Interviewer: The target is guanosine polyphosphate pyrophosphohydrolase/synthetase from Brevibacillus.

Target sequence: MNMAVEAVLLATKAHANQQDKGGQPYILHPLRVMMYMPSDEARAVAVLHDVLEDTDVTVDDLRVAGFPKEVVEAVMILTKNPKEEYDSYITRVKQNQLARAVKIADIKDNLDLTRIAEPTEDDLARIEKYKRALKELEAHDENNQKVKRQEASASAQAELEEKNEESTSCESAKEDDSQTEAMANDQQDKAE

Starting minibinder: SPLEQLKAIPIPKTDEEEDALLLRMIDLIIESDDPGAVLRVADRSVLKMPGDGPDADLAREQQ

Designer: All structures and binding outcomes here are computed predictions, untested by experiment.

Interviewer: Should I expect a binder with tryptophan in place of Ile29 and methionine in place of Gly36 to bind differently?

Designer: Yes, it is predicted to bind far worse. Ile29 rests on target Leu9, and Gly36 grazes target Asn2 and Val5. The mutant has no reliable pose, perhaps because the added bulk cannot fit.

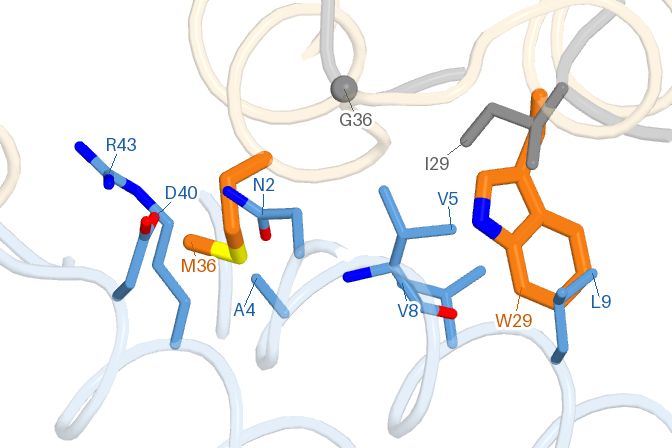
Trp29 and Met36 overlaid on the parent pose near target Asn2, Val5 and Leu9, with old side chains gray, new ones orange and target residues blue. Throughout, dashed lines are the polar contacts of just the one model drawn; some don't hold up in repeat predictions, and the text doesn't count them.

Interviewer: Evaluate phenylalanine in place of Met25 and tyrosine in place of Asp43: better binder, worse, or equivalent?

Designer: A worse binder, by prediction. Met25 only brushes the target, whereas Phe25 packs against target Val8 and Met34. But the pose shifts, and position 43 trades a salt bridge with target Arg43 for contact with target Met35. Either change could be responsible.

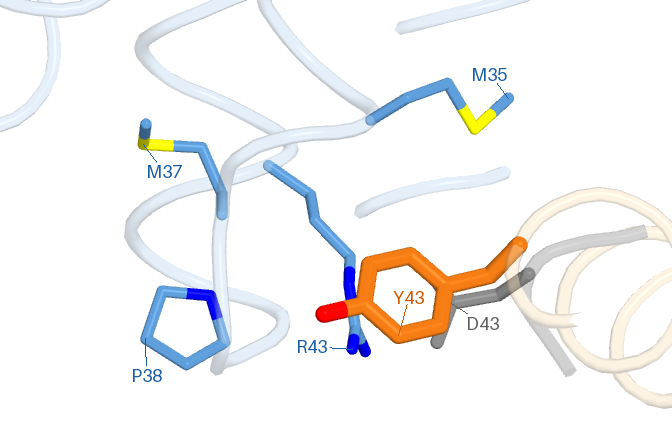
Tyrosine in place of Asp43, with target Met35 and Arg43.

Interviewer: Does valine in place of Asp15, with tryptophan in place of Ala42, strengthen binding?

Designer: No, predicted binding weakens. Val15 still touches target Arg115 but loses aspartate's salt bridge to it and hydrogen bond to target Thr114. The binder shifts, and fuller contact between position 42 and target Met35 apparently cannot compensate.

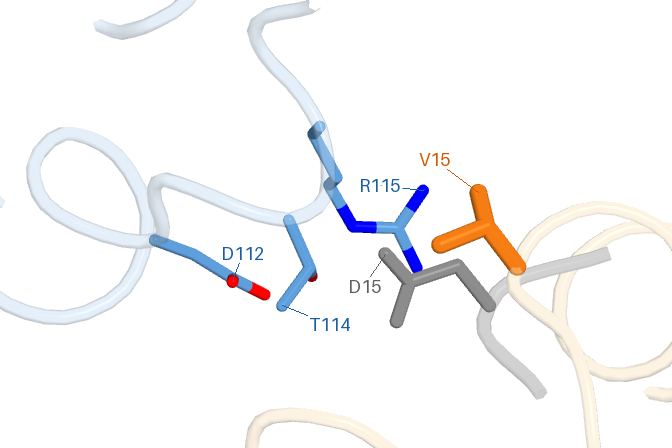
Valine in place of Asp15, with target Asp112, Thr114 and Arg115.

Interviewer: Should tryptophan in place of Pro35 and asparagine in place of Pro50 leave binding intact?

Designer: No, the prediction is far worse, with no dependable pose. Pro35 sits against target Val5, where tryptophan may be too large. Pro50 has no stable target contact, though it could stiffen its loop.

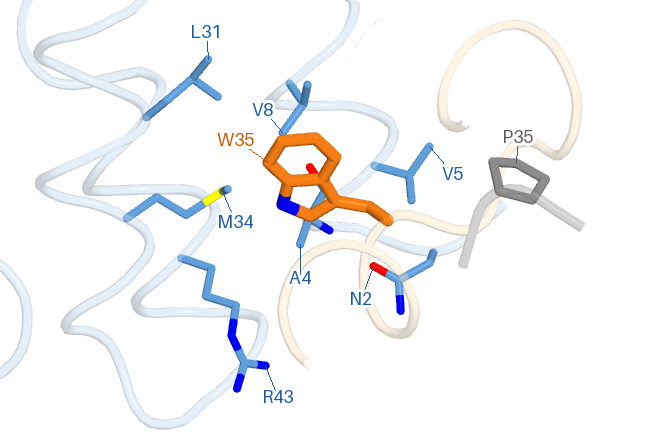
Tryptophan in place of Pro35, overlaid on the parent pose near target Val5 and Val8.

Interviewer: Evaluate arginine in place of Glu18 and methionine in place of Asp55.

Designer: A far better predicted binder, and the new parent sequence. Position 18 gives up a salt bridge with target Arg115 and lies against target Arg32, despite their like charges. The pose shifts and the binder's fourth helix engages: Asp55 had no lasting contact, but Met55 meets target Tyr36, Lys108, Asp109 and Asp112. Binder Leu47 and Leu58 also reach that tyrosine. Neither change can take sole credit.

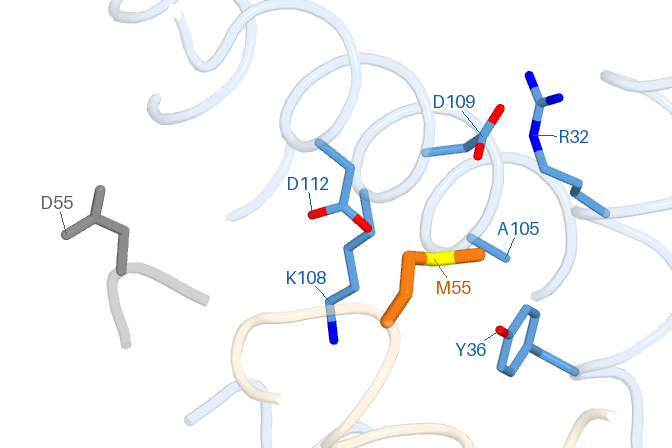
Methionine in place of Asp55 near target Tyr36, Lys108, Asp109 and Asp112, with the old binder overlaid on the new pose.

Interviewer: Does aspartate in place of Leu39, with alanine in place of Asp52, strengthen binding?

Designer: No, modelled binding is far weaker, without a convincing pose. Leu39, on the third helix, covers target Ala4, Val5 and Met34, and burying a charge there is probably costly. The loop residue Asp52 only skims target Arg115.

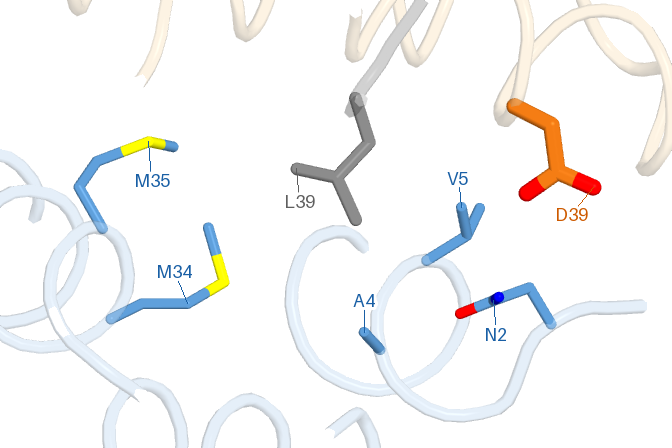
Aspartate in place of Leu39, overlaid on the parent pose near target Ala4, Val5 and Met34.

Interviewer: Should I expect phenylalanine in place of Leu39 and serine in place of Asp57 to alter binding?

Designer: Yes, expect it to be far worse. Phe39 keeps leucine's partners and adds target Arg43, but the binder moves, separating its Met25 from target Met35 and its Pro54 from target Lys108. Position 57 stays off the interface, so I suspect the ring fits poorly.

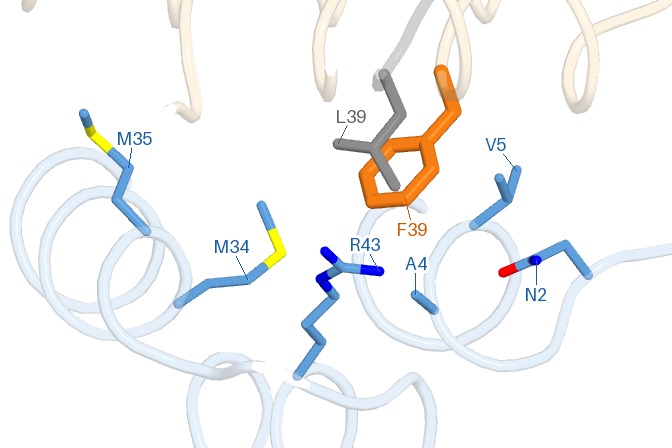
Phenylalanine in place of Leu39, with target Ala4, Val5, Met34 and Arg43.

Interviewer: Evaluate glutamate in place of Asp57 and glutamine in place of Glu61.

Designer: About equivalent in the predictions, so the parent sequence stays. Neither original residue holds the target, and the mutant adds just a glancing contact from Gln61 to target Lys108. These mild polar changes seem tolerated.

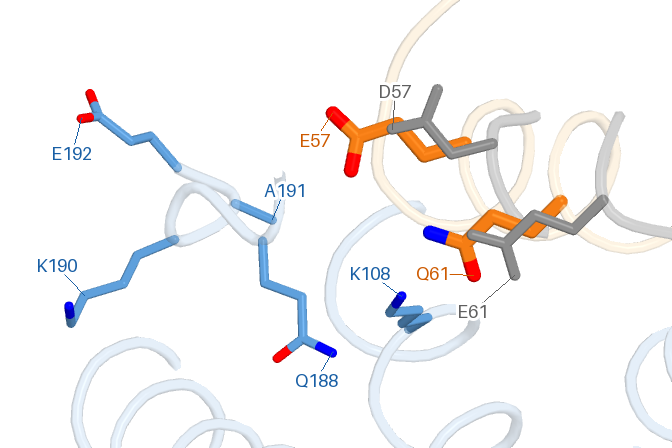
The changes to Glu57 and Gln61, with target Lys108, Lys190 and Glu192.

Interviewer: Does aspartate in place of Pro54, with glycine in place of Ala59, strengthen binding?

Designer: No, computed binding gets weaker. Pro54 leans on target Lys108 and Ala59 on target Tyr36. Both contacts vanish, the pose shifts, and binder Met55 leaves target Asp109 and Asp112. Glycine may also loosen the fourth helix.

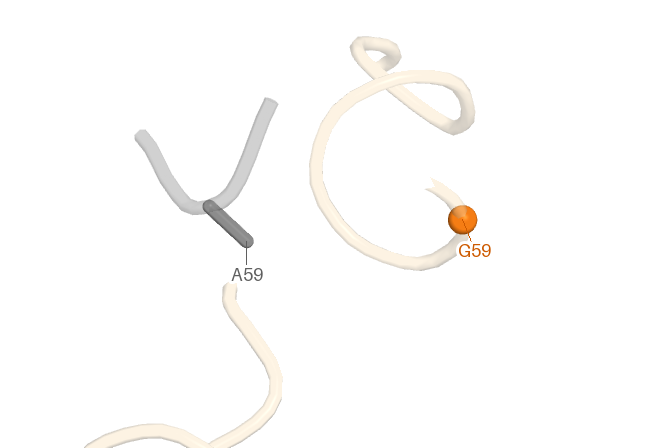
Glycine in place of Ala59, with the old binder overlaid on the new pose.

Interviewer: Should asparagine in place of Asp19 and valine in place of Leu47 leave binding intact?

Designer: No, predicted binding falls sharply. Asn19 still touches target Leu28, but the salt bridge to target Arg32 becomes a hydrogen bond. The shorter Val47 misses target Tyr36, as does binder Met55 in the shifted pose. Both changes plausibly hurt.

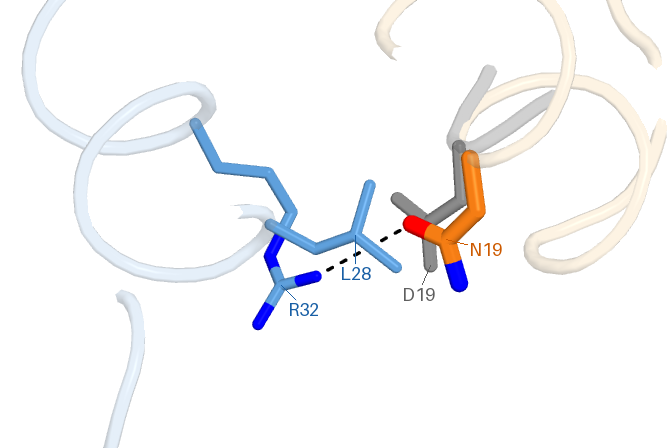
Asparagine in place of Asp19, with target Leu28 and Arg32.

Interviewer: Evaluate glutamine in place of Ile26 and valine in place of Met55.

Designer: A far worse predicted binder, which cannot be placed reliably. Ile26, on the second helix, nestles against target Thr12, Ile27 and Leu31, a largely nonpolar patch that probably disfavors an amide. Valine is also shorter than Met55 and less suited to a helix.

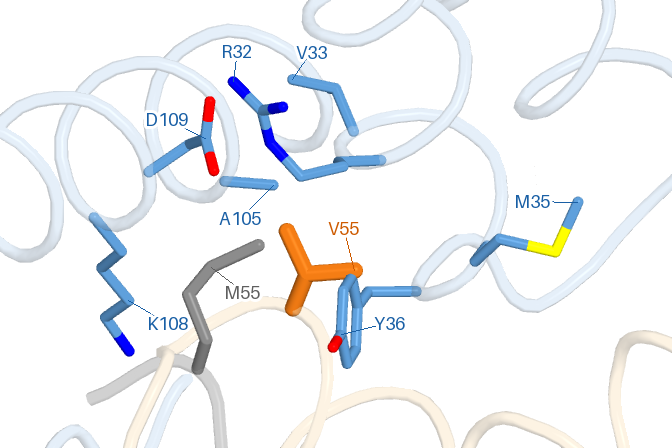
Valine in place of Met55, overlaid on the parent pose near target Tyr36, Lys108 and Asp109.

Interviewer: Does glutamine in place of Arg18, with methionine in place of Ile30, strengthen binding?

Designer: No, modelled binding is far weaker, and the pose is uncertain. In the parent sequence, Arg18 lies along target Arg32 and Ile30 scarcely reaches target Leu9. Those contacts do not explain so large a drop.

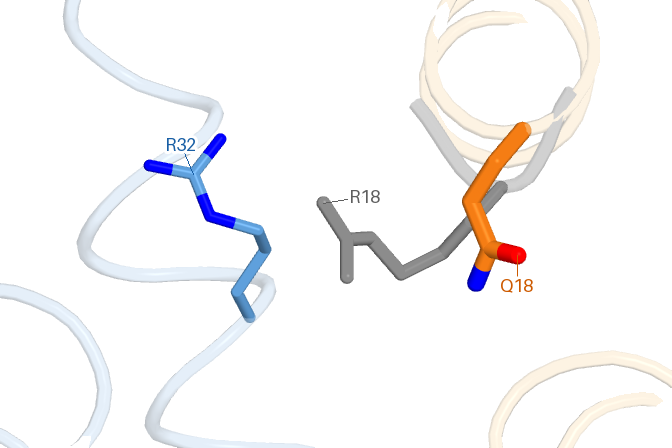
Glutamine in place of Arg18, overlaid on the parent pose near target Arg32.

Interviewer: Should I expect alanine in place of Gly36 and valine in place of Asp43 to alter binding?

Designer: Yes, predicted binding improves, and this mutant becomes the parent sequence. Gly36 only grazed target Val5, while Ala36 settles against target Asn2. Val43 keeps the contact with target Met35 that aspartate makes in this pose, and binder Val46 gains target Tyr36. Alanine may steady the helix, and compact, nonpolar valine may suit that methionine better than aspartate or the bulky tyrosine tried earlier.

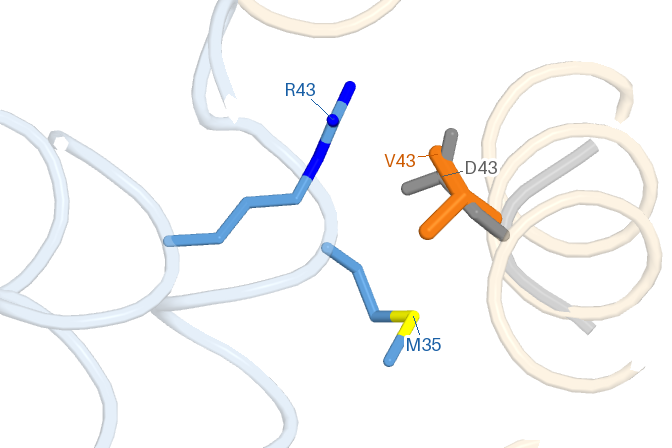
Valine in place of Asp43, with target Met35 and Arg43.

Interviewer: Evaluate glutamine in place of Arg18 and isoleucine in place of Asp19.

Designer: Far worse by prediction, with no trustworthy pose. Both original residues meet target Arg32, and isoleucine cannot replace Asp19's salt bridge. Both mutants carrying Gln18 fare badly, though neither isolates it.

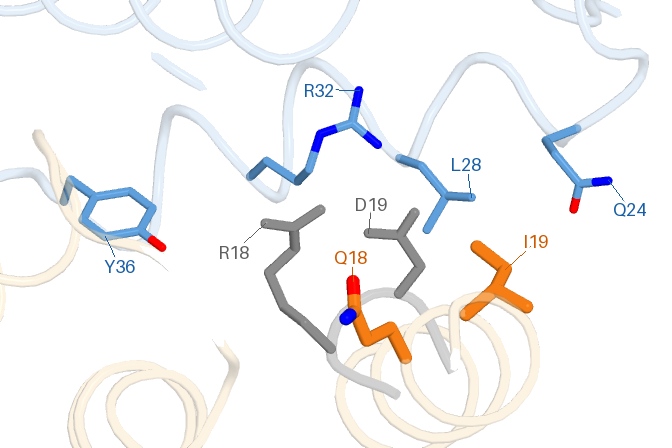
Gln18 and Ile19 overlaid on the parent pose near target Leu28 and Arg32.

Interviewer: Does aspartate in place of both Pro54 and Met55 strengthen binding?

Designer: No, predicted binding stays about the same, and the parent sequence is kept. Position 54 loses target Lys108, while position 55 merely brushes it and loses target Tyr36 and Asp109. The contacts do not explain this tolerance. It hints that Arg18 mattered in the earlier gain, and Gly59 in the earlier loss, though the backgrounds differ.

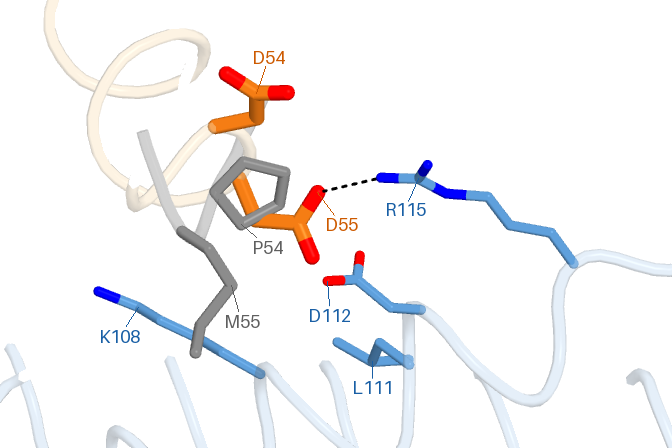
Aspartates in place of Pro54 and Met55 near target Lys108 and Asp112, with the old binder overlaid on the new pose.

Interviewer: Which design is best overall?

Designer: The one carrying Arg18, Ala36, Val43 and Met55, predicted to bind far better than the start: SPLEQLKAIPIPKTDEERDALLLRMIDLIIESDDPAAVLRVAVRSVLKMPGDGPMADLAREQQ

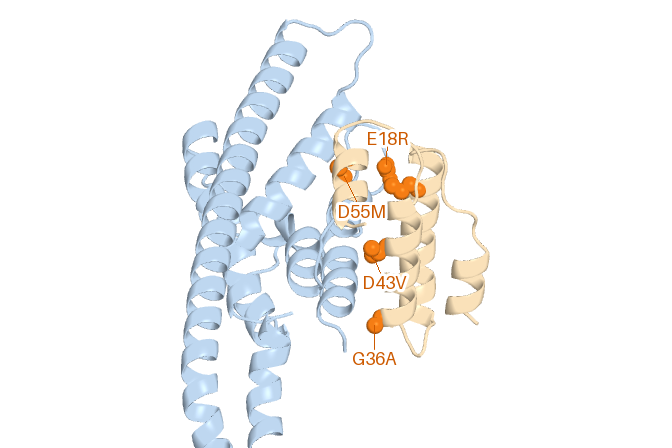
The final complex, target pale blue and binder pale orange, with side chains that differ from the start as orange spheres.

Interviewer: What does this target want from a binder?

Designer: The predictions favor a closely fitted nonpolar face. Binder Leu22, Ile26 and Ile29 cover the target's Leu9, Ile27, Leu31 and Met35, while binder Pro35 and Leu39 cover the patch around target Val5. Small Ala36 and Val43 help as a pair. Target Arg32 appears best served by aspartate at binder position 19, with arginine at 18. Binder Val46, Leu47, Leu58 and Ala59 surround target Tyr36, whereas positions 54 and 55 can accept aspartates together.

Since every mutant pairs its changes, single-position lessons are inferences. Still, the predictions argue against large aromatics at binder positions 29, 35, 39 and 43, polar groups at 26 and 39, removing the charges at 18 and 19, and trimming the side chains at 47 and 59.